A binder for this face of an Imm10 family immunity protein from Rhodobacterales has to satisfy several kinds of surface at once. Strands offer backbone groups to pair with and a small greasy patch around A11, M19, A21 and L34. Beside them lie a glycine-bearing loop (S26, D27, G28), the aromatic rings of Y17, Y32 and Y54, and the acids E14, E56 and D59. The target reads: MHPKKFKHASASKEADYEMVAFGEASDGSTDYLLLQLAYEFDDQDRVAGMDGIYLEINDQAHGAYKVVHRIDVFLNAVIVHFSPHQLELTDDLNPFGISFENVDCLSSDVCEMLAGMARRAGIDFENKPTEY

The binder is a 74-residue helical miniprotein: SSKYAAPRELLKALESLANKLRLFEVSEERKEEILEEAIEIFDEAMEYLEESGESEDAKEVFEEQLEEVKELVS

The predicted pose of the binder on its target:
Amino acid sequence: MHPKKFKHASASKEADYEMVAFGEASDGSTDYLLLQLAYEFDDQDRVAGMDGIYLEINDQAHGAYKVVHRIDVFLNAVIVHFSPHQLELTDDLNPFGISFENVDCLSSDVCEMLAGMARRAGIDFENKPTEY
Amino acid sequence: SSKYAAPRELLKALESLANKLRLFEVSEERKEEILEEAIEIFDEAMEYLEESGESEDAKEVFEEQLEEVKELVS
């Protein structure tokens, strides 16, 4: 897998959920990947299969819940392992690799939120102290 | 599943537009495009709800989400 070169990473905390997004461009006009996780789930969320991380790649009409299995973080990269079929994507897009020429884009706030999301969702997470 | 699937997908699409406004450095031109897209999604949802005979509560949920997009583009 060759990571895609992205220039943007952002984290946001809303009242009911938190989010991380990565973009090829800072304005989100081209390739992007977005992760969202609610702070709490009720019984309706569990019945509907919405009790996990929401993943969206490039298309707000085709996102999916509970398809992310592992997140690896490097000094300059994020690798997201997911099940692409539910997003109507092909297997060659998994894992989704993101690299940053400017390592400062991958801020401590973004990395901490990824780790917290992975822990709360019960998926594998690794923070590697090297470049990809 | 078809009756509720379409409104749920439309609502998530509106939510996703709002989230992109929060997470990216969206240009003024792109904000205008996002608002137009949000209005189109909202109009499609209203048409669906009217054809389905859904309650005013369901319409209010979509109205609140559209208002959020409007606030984020302003």

In its modelled complex, helix 1 lay across the strands. L23 filled the greasy patch, F24 sat in the loop after the helix, and R22 faced the target's E14. Everything here, both the structures and the verdicts on whether a replacement strengthens, weakens or preserves binding, was computed, not measured.

The first step combined S16R, F24T and V26K. S16 hydrogen-bonded to the target's E56 and touched Q60; F24 was buried among H8, A21, F22, G23, S26, D27, G28 and Y32; V26 only grazed D27. The trio was predicted to be harmful, and the reference stood. The binder settled in a different place, and none of the three new residues kept a lasting contact. Threonine is much smaller than phenylalanine and has no ring, which may have cost the loop its anchor.

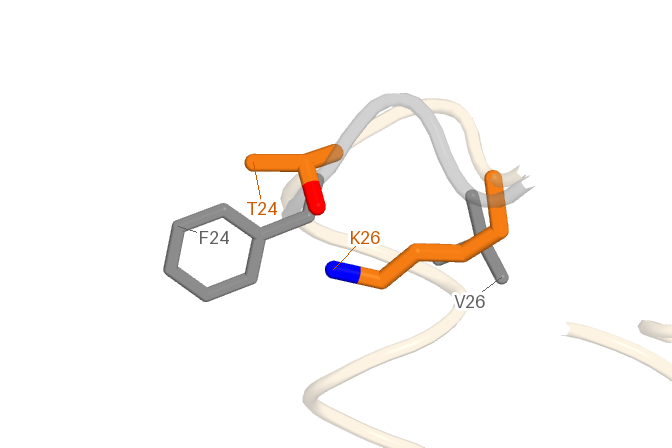
Close-up of F24T and V26K, old side chains gray and new ones orange, with no target residue near enough to be drawn in blue. These views use one predicted model apiece and draw its polar contacts as dashes; the text follows the consensus of the predictions, so the two can differ.

Next came E15M with R22H. E15 brushed the target's Y17 and Q36, while R22 formed a salt bridge with E14. The pair was predicted to be harmless, neither gain nor loss, and was not carried forward. H22 still hydrogen-bonded to E14 and also touched M19; M15 stayed peripheral. Histidine can keep a polar link to an acid, which may be why little changed.

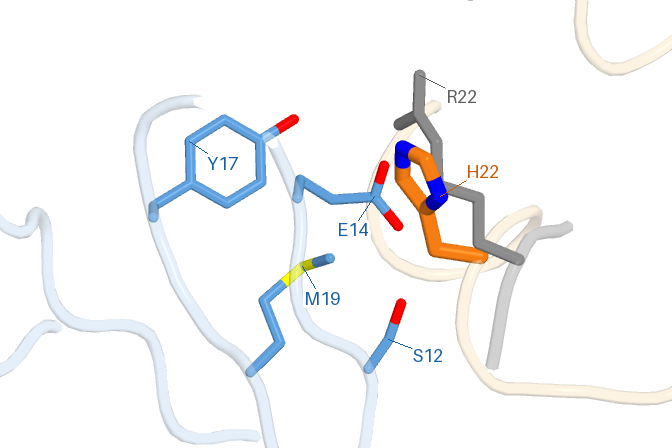
Close-up of R22H with the target's S12, E14, Y17 and M19.

The following step joined K12G, L17D and E25D. K12 lay against the target's Y54, L17 skimmed Q60, and E25 bonded to S26 through both backbone and side chain. The set was predicted to bind more weakly, so the reference was kept. D25 retained only the backbone pairing, G12 lost Y54, and L23 lost its backbone bond to S10. Glycine has no side chain to lay against a ring, one plausible part of the loss.

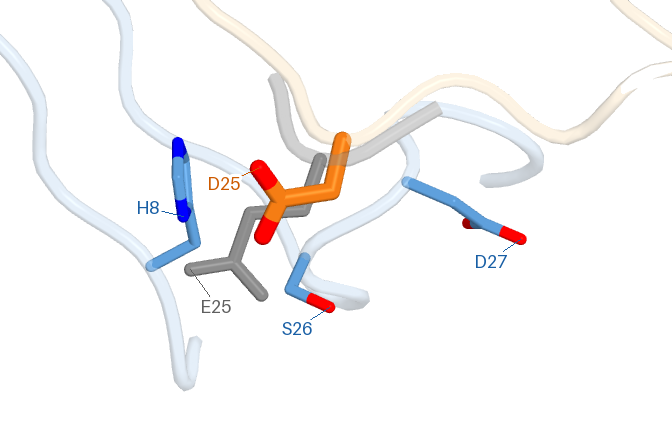
Close-up of E25D with the target's H8, S26 and D27.

E15H and F24K were then tried together, at the residue brushing the target's Y17 and Q36 and at the buried phenylalanine. A large loss was predicted, and neither was kept. No reliable placement of the binder emerged, so there are no new contacts to read. Lysine would bring a charge into a site that had held a greasy ring, a likely problem.

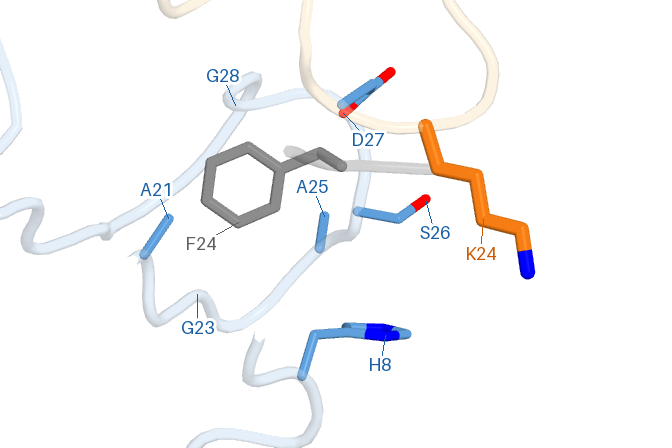
Close-up of F24K with the target's H8, A21, G23, A25, S26, D27 and G28.

R8F and L23Y followed. R8 skimmed the target's M50; L23 paired through its backbone with H8 and S10 while its side chain met S10, A11, M19, A21 and L34. Together they were predicted to be harmful, leaving the reference unchanged. Y23 kept both backbone bonds, but its side chain turned to S12, E14, Y17 and M19, giving up A11, A21 and L34. Tyrosine's size and polar hydroxyl probably suit that small greasy patch poorly.

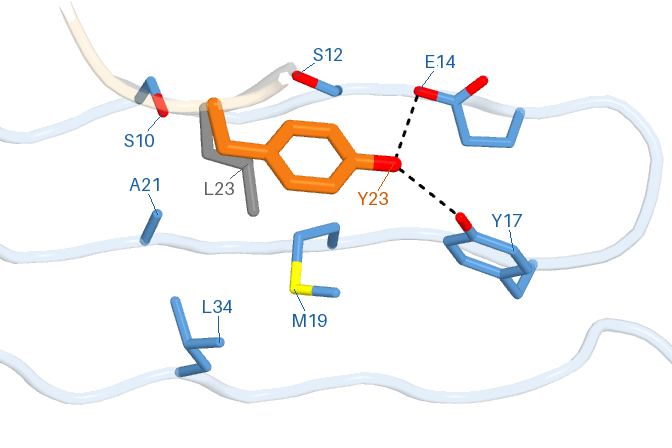
Close-up of L23Y with the target's S10, S12, E14, Y17, M19, A21 and L34.

The next step brought L23I, V26P and S27T, changing the residue in the greasy patch and two loop positions, of which V26 grazed the target's D27 and S27 touched nothing steadily. The trio was predicted to bind more tightly, and all three replacements entered the reference. I23 kept its backbone bond to H8, though not to S10, and rested against S10, A11, M19, V20 and A21. K20 gained a salt bridge with E56, and R30 reached S29. Isoleucine is as greasy as leucine, so the patch probably stayed well filled; how the gain divides among the three is unknown.

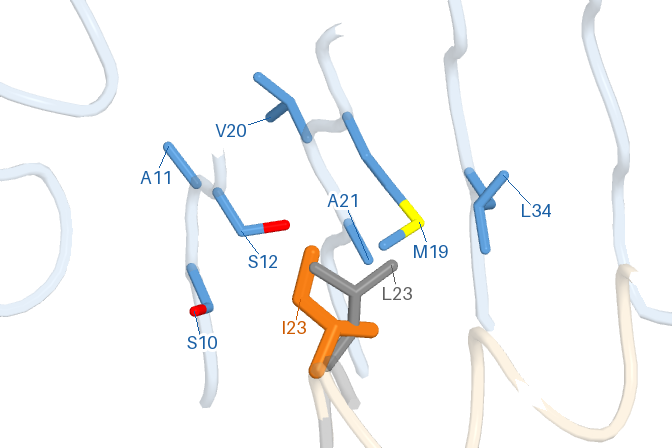
Close-up of L23I with the target's S10, A11, S12, M19, V20, A21 and L34.

On this new reference, A13N was paired with E25Q. A13 brushed the target's Q60, and E25 now held S26 by backbone pairing alone. The pair was predicted to bind more weakly and was dropped. Both new side chains actually made closer contact, N13 with Q60 and Q25 with S26. Yet K3 lost its salt bridge with D59, and K3 and Y4 both left A61; losing that charge pairing may explain the result.

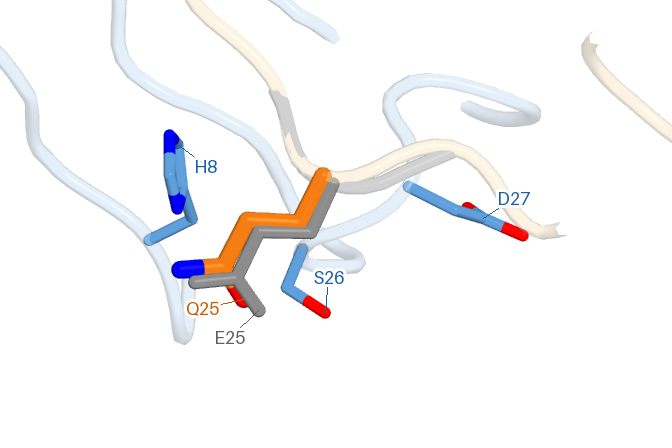
Close-up of E25Q with the target's H8, S26 and D27.

K12I and E25Y came next. K12 hydrogen-bonded to the target's Q36 and lay along Y54; E25 still paired with S26's backbone. This step was predicted to be harmless, with no clear change, and the reference stayed put. I12 kept Y54 but not the bond to Q36, while Y25 kept its backbone pairing and added contact with H8 and S26. The new aromatic contact may have offset the lost polar one.

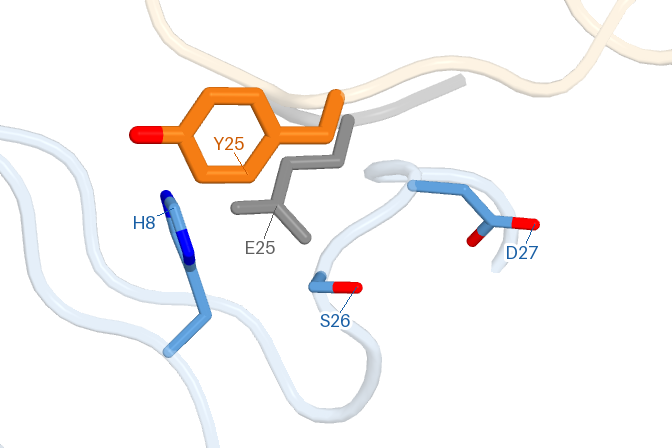
Close-up of E25Y with the target's H8, S26 and D27.

R30V and I39Q, both on helix 2, were then tested. R30 rested on the target's S29, whereas I39 touched nothing on the target. A loss was predicted, and neither was adopted. V30 only skimmed D27 and S29, Q39 remained out of reach, and the salt bridges from K3 to D59 and from K20 to E56 disappeared. Valine is shorter than arginine, consistent with the thinner contact at S29.

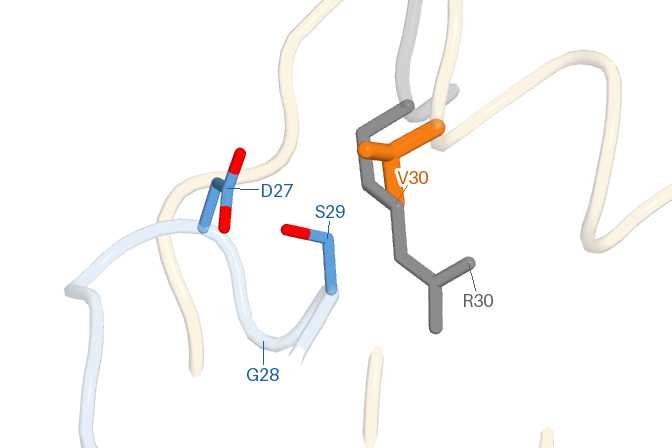
Close-up of R30V with the target's D27, G28 and S29.

Another step combined K20H, F24Y and E25D. K20 bonded to the target's Y32 and Q60 and formed a salt bridge with E56; F24 was still buried in the loop pocket; E25 held S26. The set was predicted to be strongly harmful and was rejected. The binder could not be placed with confidence. Histidine carries less positive charge than lysine at neutral pH, so a weaker match to E56 is one possible cause, though the three effects cannot be separated.

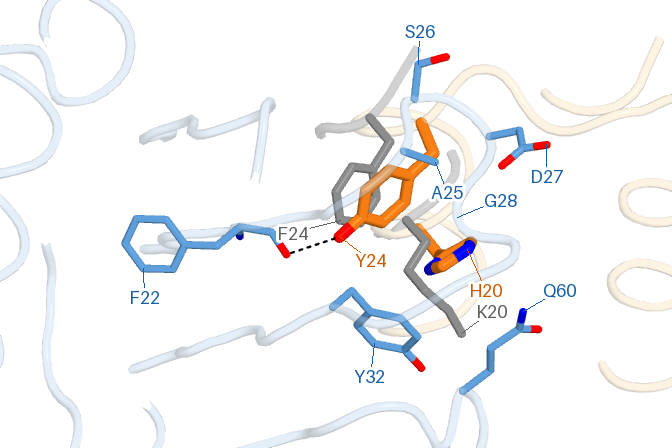
Close-up of F24Y and K20H with the target's F22, A25, S26, D27, G28, Y32 and Q60.

F24I, E25D and R30M altered the same buried phenylalanine, the S26-pairing residue and the arginine on the target's S29. They were predicted to bind more weakly, and the reference was retained. The binder shifted to another pose in which none of the three held a steady contact. Isoleucine is greasy but lacks an aromatic ring, so greasiness alone may not be enough at position 24.

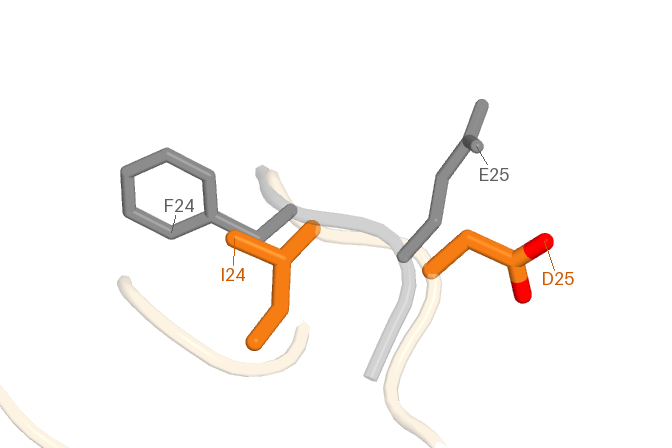
Close-up of F24I and E25D, the old binder laid onto the new pose, with no target residue near enough to be drawn.

R8I, R30E and E37V were introduced together. R8 lay against the target's M50, R30 against S29, and E37 hydrogen-bonded to Q60. The prediction was a large loss, and none was kept. No dependable pose was found. Valine cannot replace the side-chain hydrogen bond to Q60, which may have contributed.

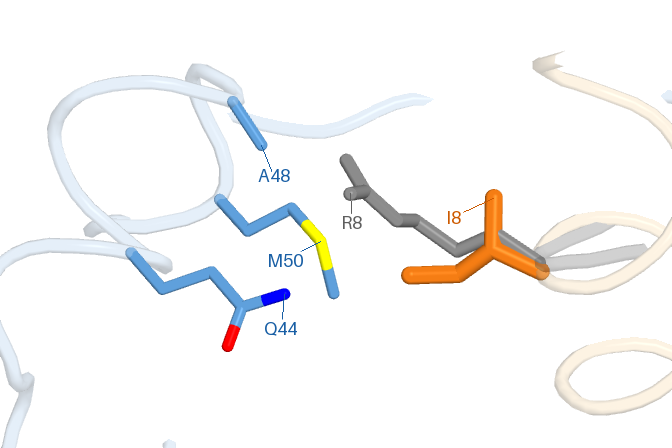
Close-up of R8I, the variant laid onto the earlier design's pose, with the target's Q44, A48 and M50.

F24Q and T27N then changed two loop residues, the buried phenylalanine and a threonine that grazed the target's D27. Again the predicted loss was large, and the reference survived. The complex had no trustworthy arrangement. Glutamine is polar and has no ring, a likely poor match for the pocket.

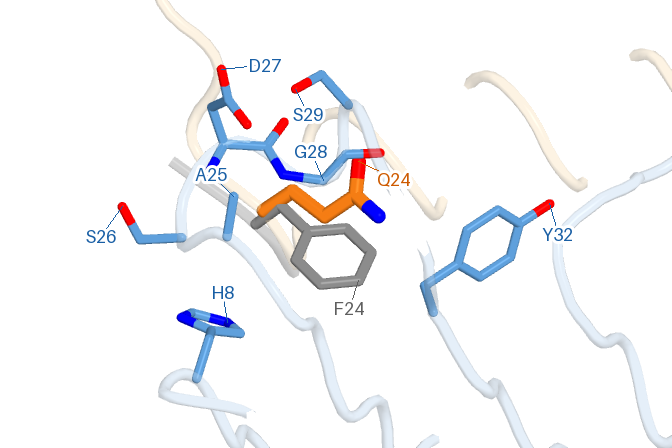
Close-up of F24Q, the variant laid onto the earlier design's pose, with the target's H8, A25, S26, D27, G28, S29 and Y32.

R8E, K12F and E37D addressed the target's M50, the Q36 and Y54 pair, and Q60 in turn. They were predicted to be severely harmful and were set aside. F12 moved onto M50 and Y65, while E8 and D37 held nothing steadily. Aspartate is shorter than glutamate, which may be why the bond to Q60 was lost.

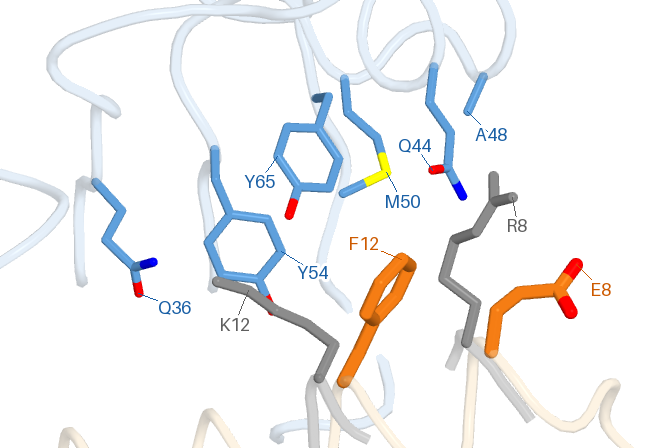
Close-up of K12F and R8E with the target's Q36, Q44, A48, M50, Y54 and Y65.

E25Y returned, now with P26L and R30K. E25 paired with S26 of the target, P26 brushed D27, and R30 rested on S29. This version was predicted to bind far more weakly, and nothing was carried forward. No confident placement was available. As E25Y had been tolerated beside K12I, suspicion falls on its partners or the combination, but the contacts cannot settle it.

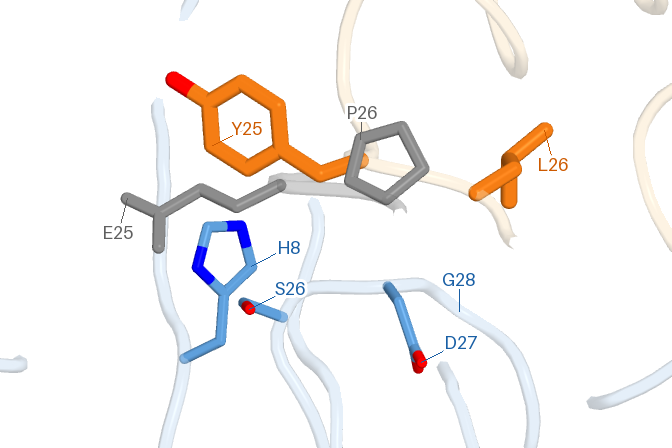
Close-up of E25Y and P26L with the target's H8, S26, D27 and G28.

I23N, P26K and E37F altered the greasy-patch residue, the loop proline near the target's D27 and the glutamate bonded to Q60. A severe loss was predicted, so the reference held. The binder's position could not be resolved. Asparagine is polar, and probably a poor filling for a patch lined by A11, M19, V20 and A21.

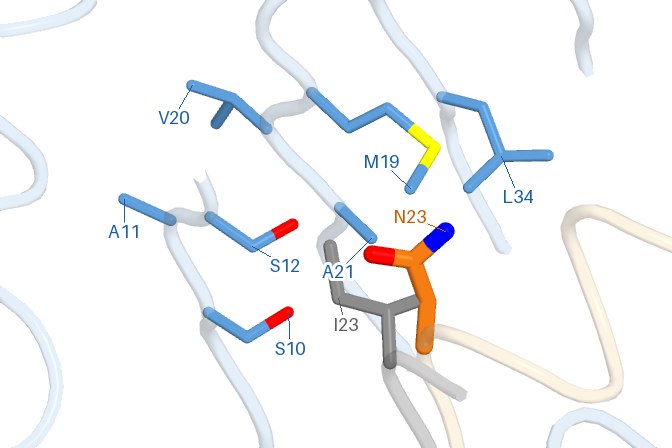
Close-up of I23N with the target's S10, A11, S12, M19, V20, A21 and L34.

R22K was then paired with E37Y. R22 made a salt bridge with the target's E14, and E37 bonded to Q60. Together they were predicted to be strongly harmful and were discarded. K22 kept the salt bridge and gained contacts with Y17 and M19, but Y37 merely skimmed Q60, and K3 and Y4 lost D59 and A61. With lysine's charge still matched to E14, the trouble more likely lay elsewhere.

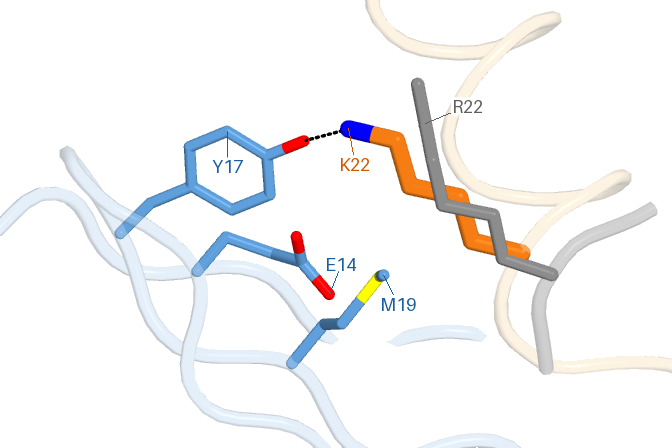
Close-up of R22K with the target's E14, Y17 and M19.

R22K appeared again, this time with N19D. N19 hydrogen-bonded to the target's Y17 and also touched M19; R22 was as before. The pair was predicted to be helpful, and both replacements joined the reference. D19 bonded to Q36 as well as Y17, and K22 kept E14 while resting on M19. The added polar link may account for some of the gain, though the two replacements were not separated.

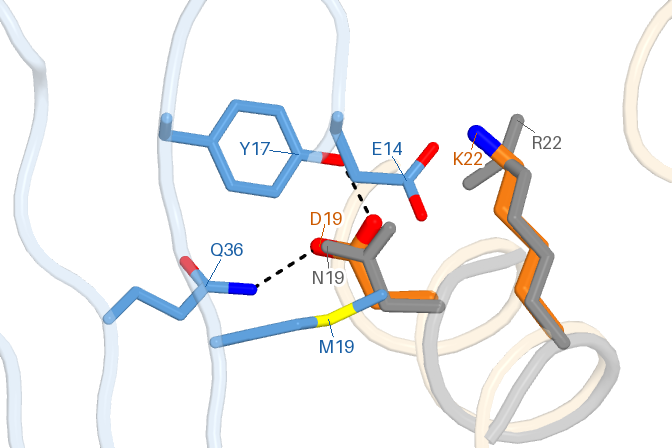
Close-up of N19D and R22K with the target's E14, Y17, M19 and Q36.

S16P, P26H and R30N formed another step, replacing the serine bonded to the target's E56, the proline near D27 and the arginine on S29. It was predicted to be severely harmful, and the reference was unchanged. No convincing pose resulted. Proline tends to disrupt a helix when placed inside one, so S16P is a reasonable suspect.

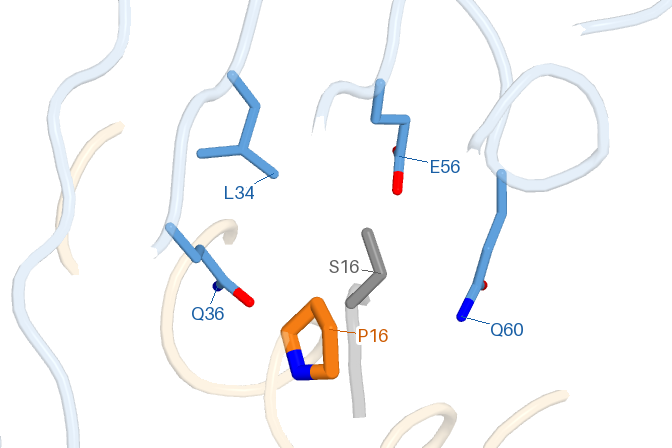
Close-up of S16P with the target's L34, Q36, E56 and Q60.

The best design overall therefore carried N19D, R22K, L23I, V26P and S27T, and was predicted to bind much more tightly than the starting one: SSKYAAPRELLKALESLADKLKIFEPTEERKEEILEEAIEIFDEAMEYLEESGESEDAKEVFEEQLEEVKELVS

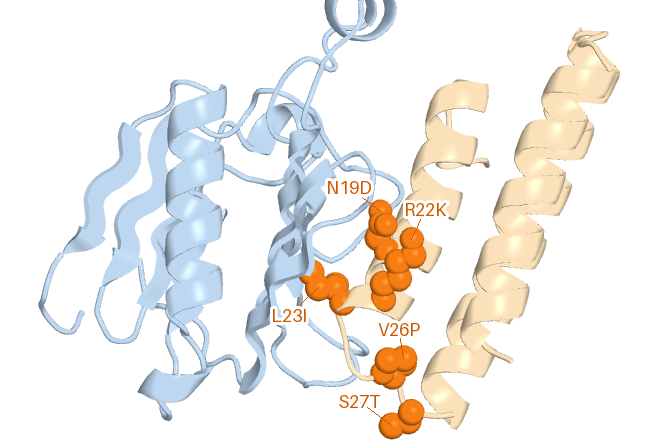
The whole final complex, target pale blue and binder pale orange, with side chains that differ from the start shown as orange spheres.

Taken together, the predictions favor a binder that presses two greasy side chains into this target. Position 24 wants phenylalanine: threonine, lysine, tyrosine, isoleucine and glutamine all came with losses, though always alongside other replacements. Position 23 wants a greasy, medium-sized side chain on A11, M19 and A21; leucine served and isoleucine sat in the improved design, while tyrosine and asparagine accompanied losses.

Around that core, charge should be matched. A positive residue at 22 suits the target's E14, lysine at 20 suits E56, and lysine at 3 suits D59. Aspartate at 19 fits beside Y17 and Q36. Glutamate at 37, bonded to Q60, looks worth keeping, since every design that replaced it was predicted to be much weaker, again in company. The same caution applies to arginine at 30, serine at 16 and proline at 26. Position 25 seems more forgiving, provided its backbone still pairs with S26, and position 12 accepted isoleucine in one harmless pair. What the predictions advise against is polar or charged side chains in the greasy patch, a ringless residue at 24, and proline within helix 1.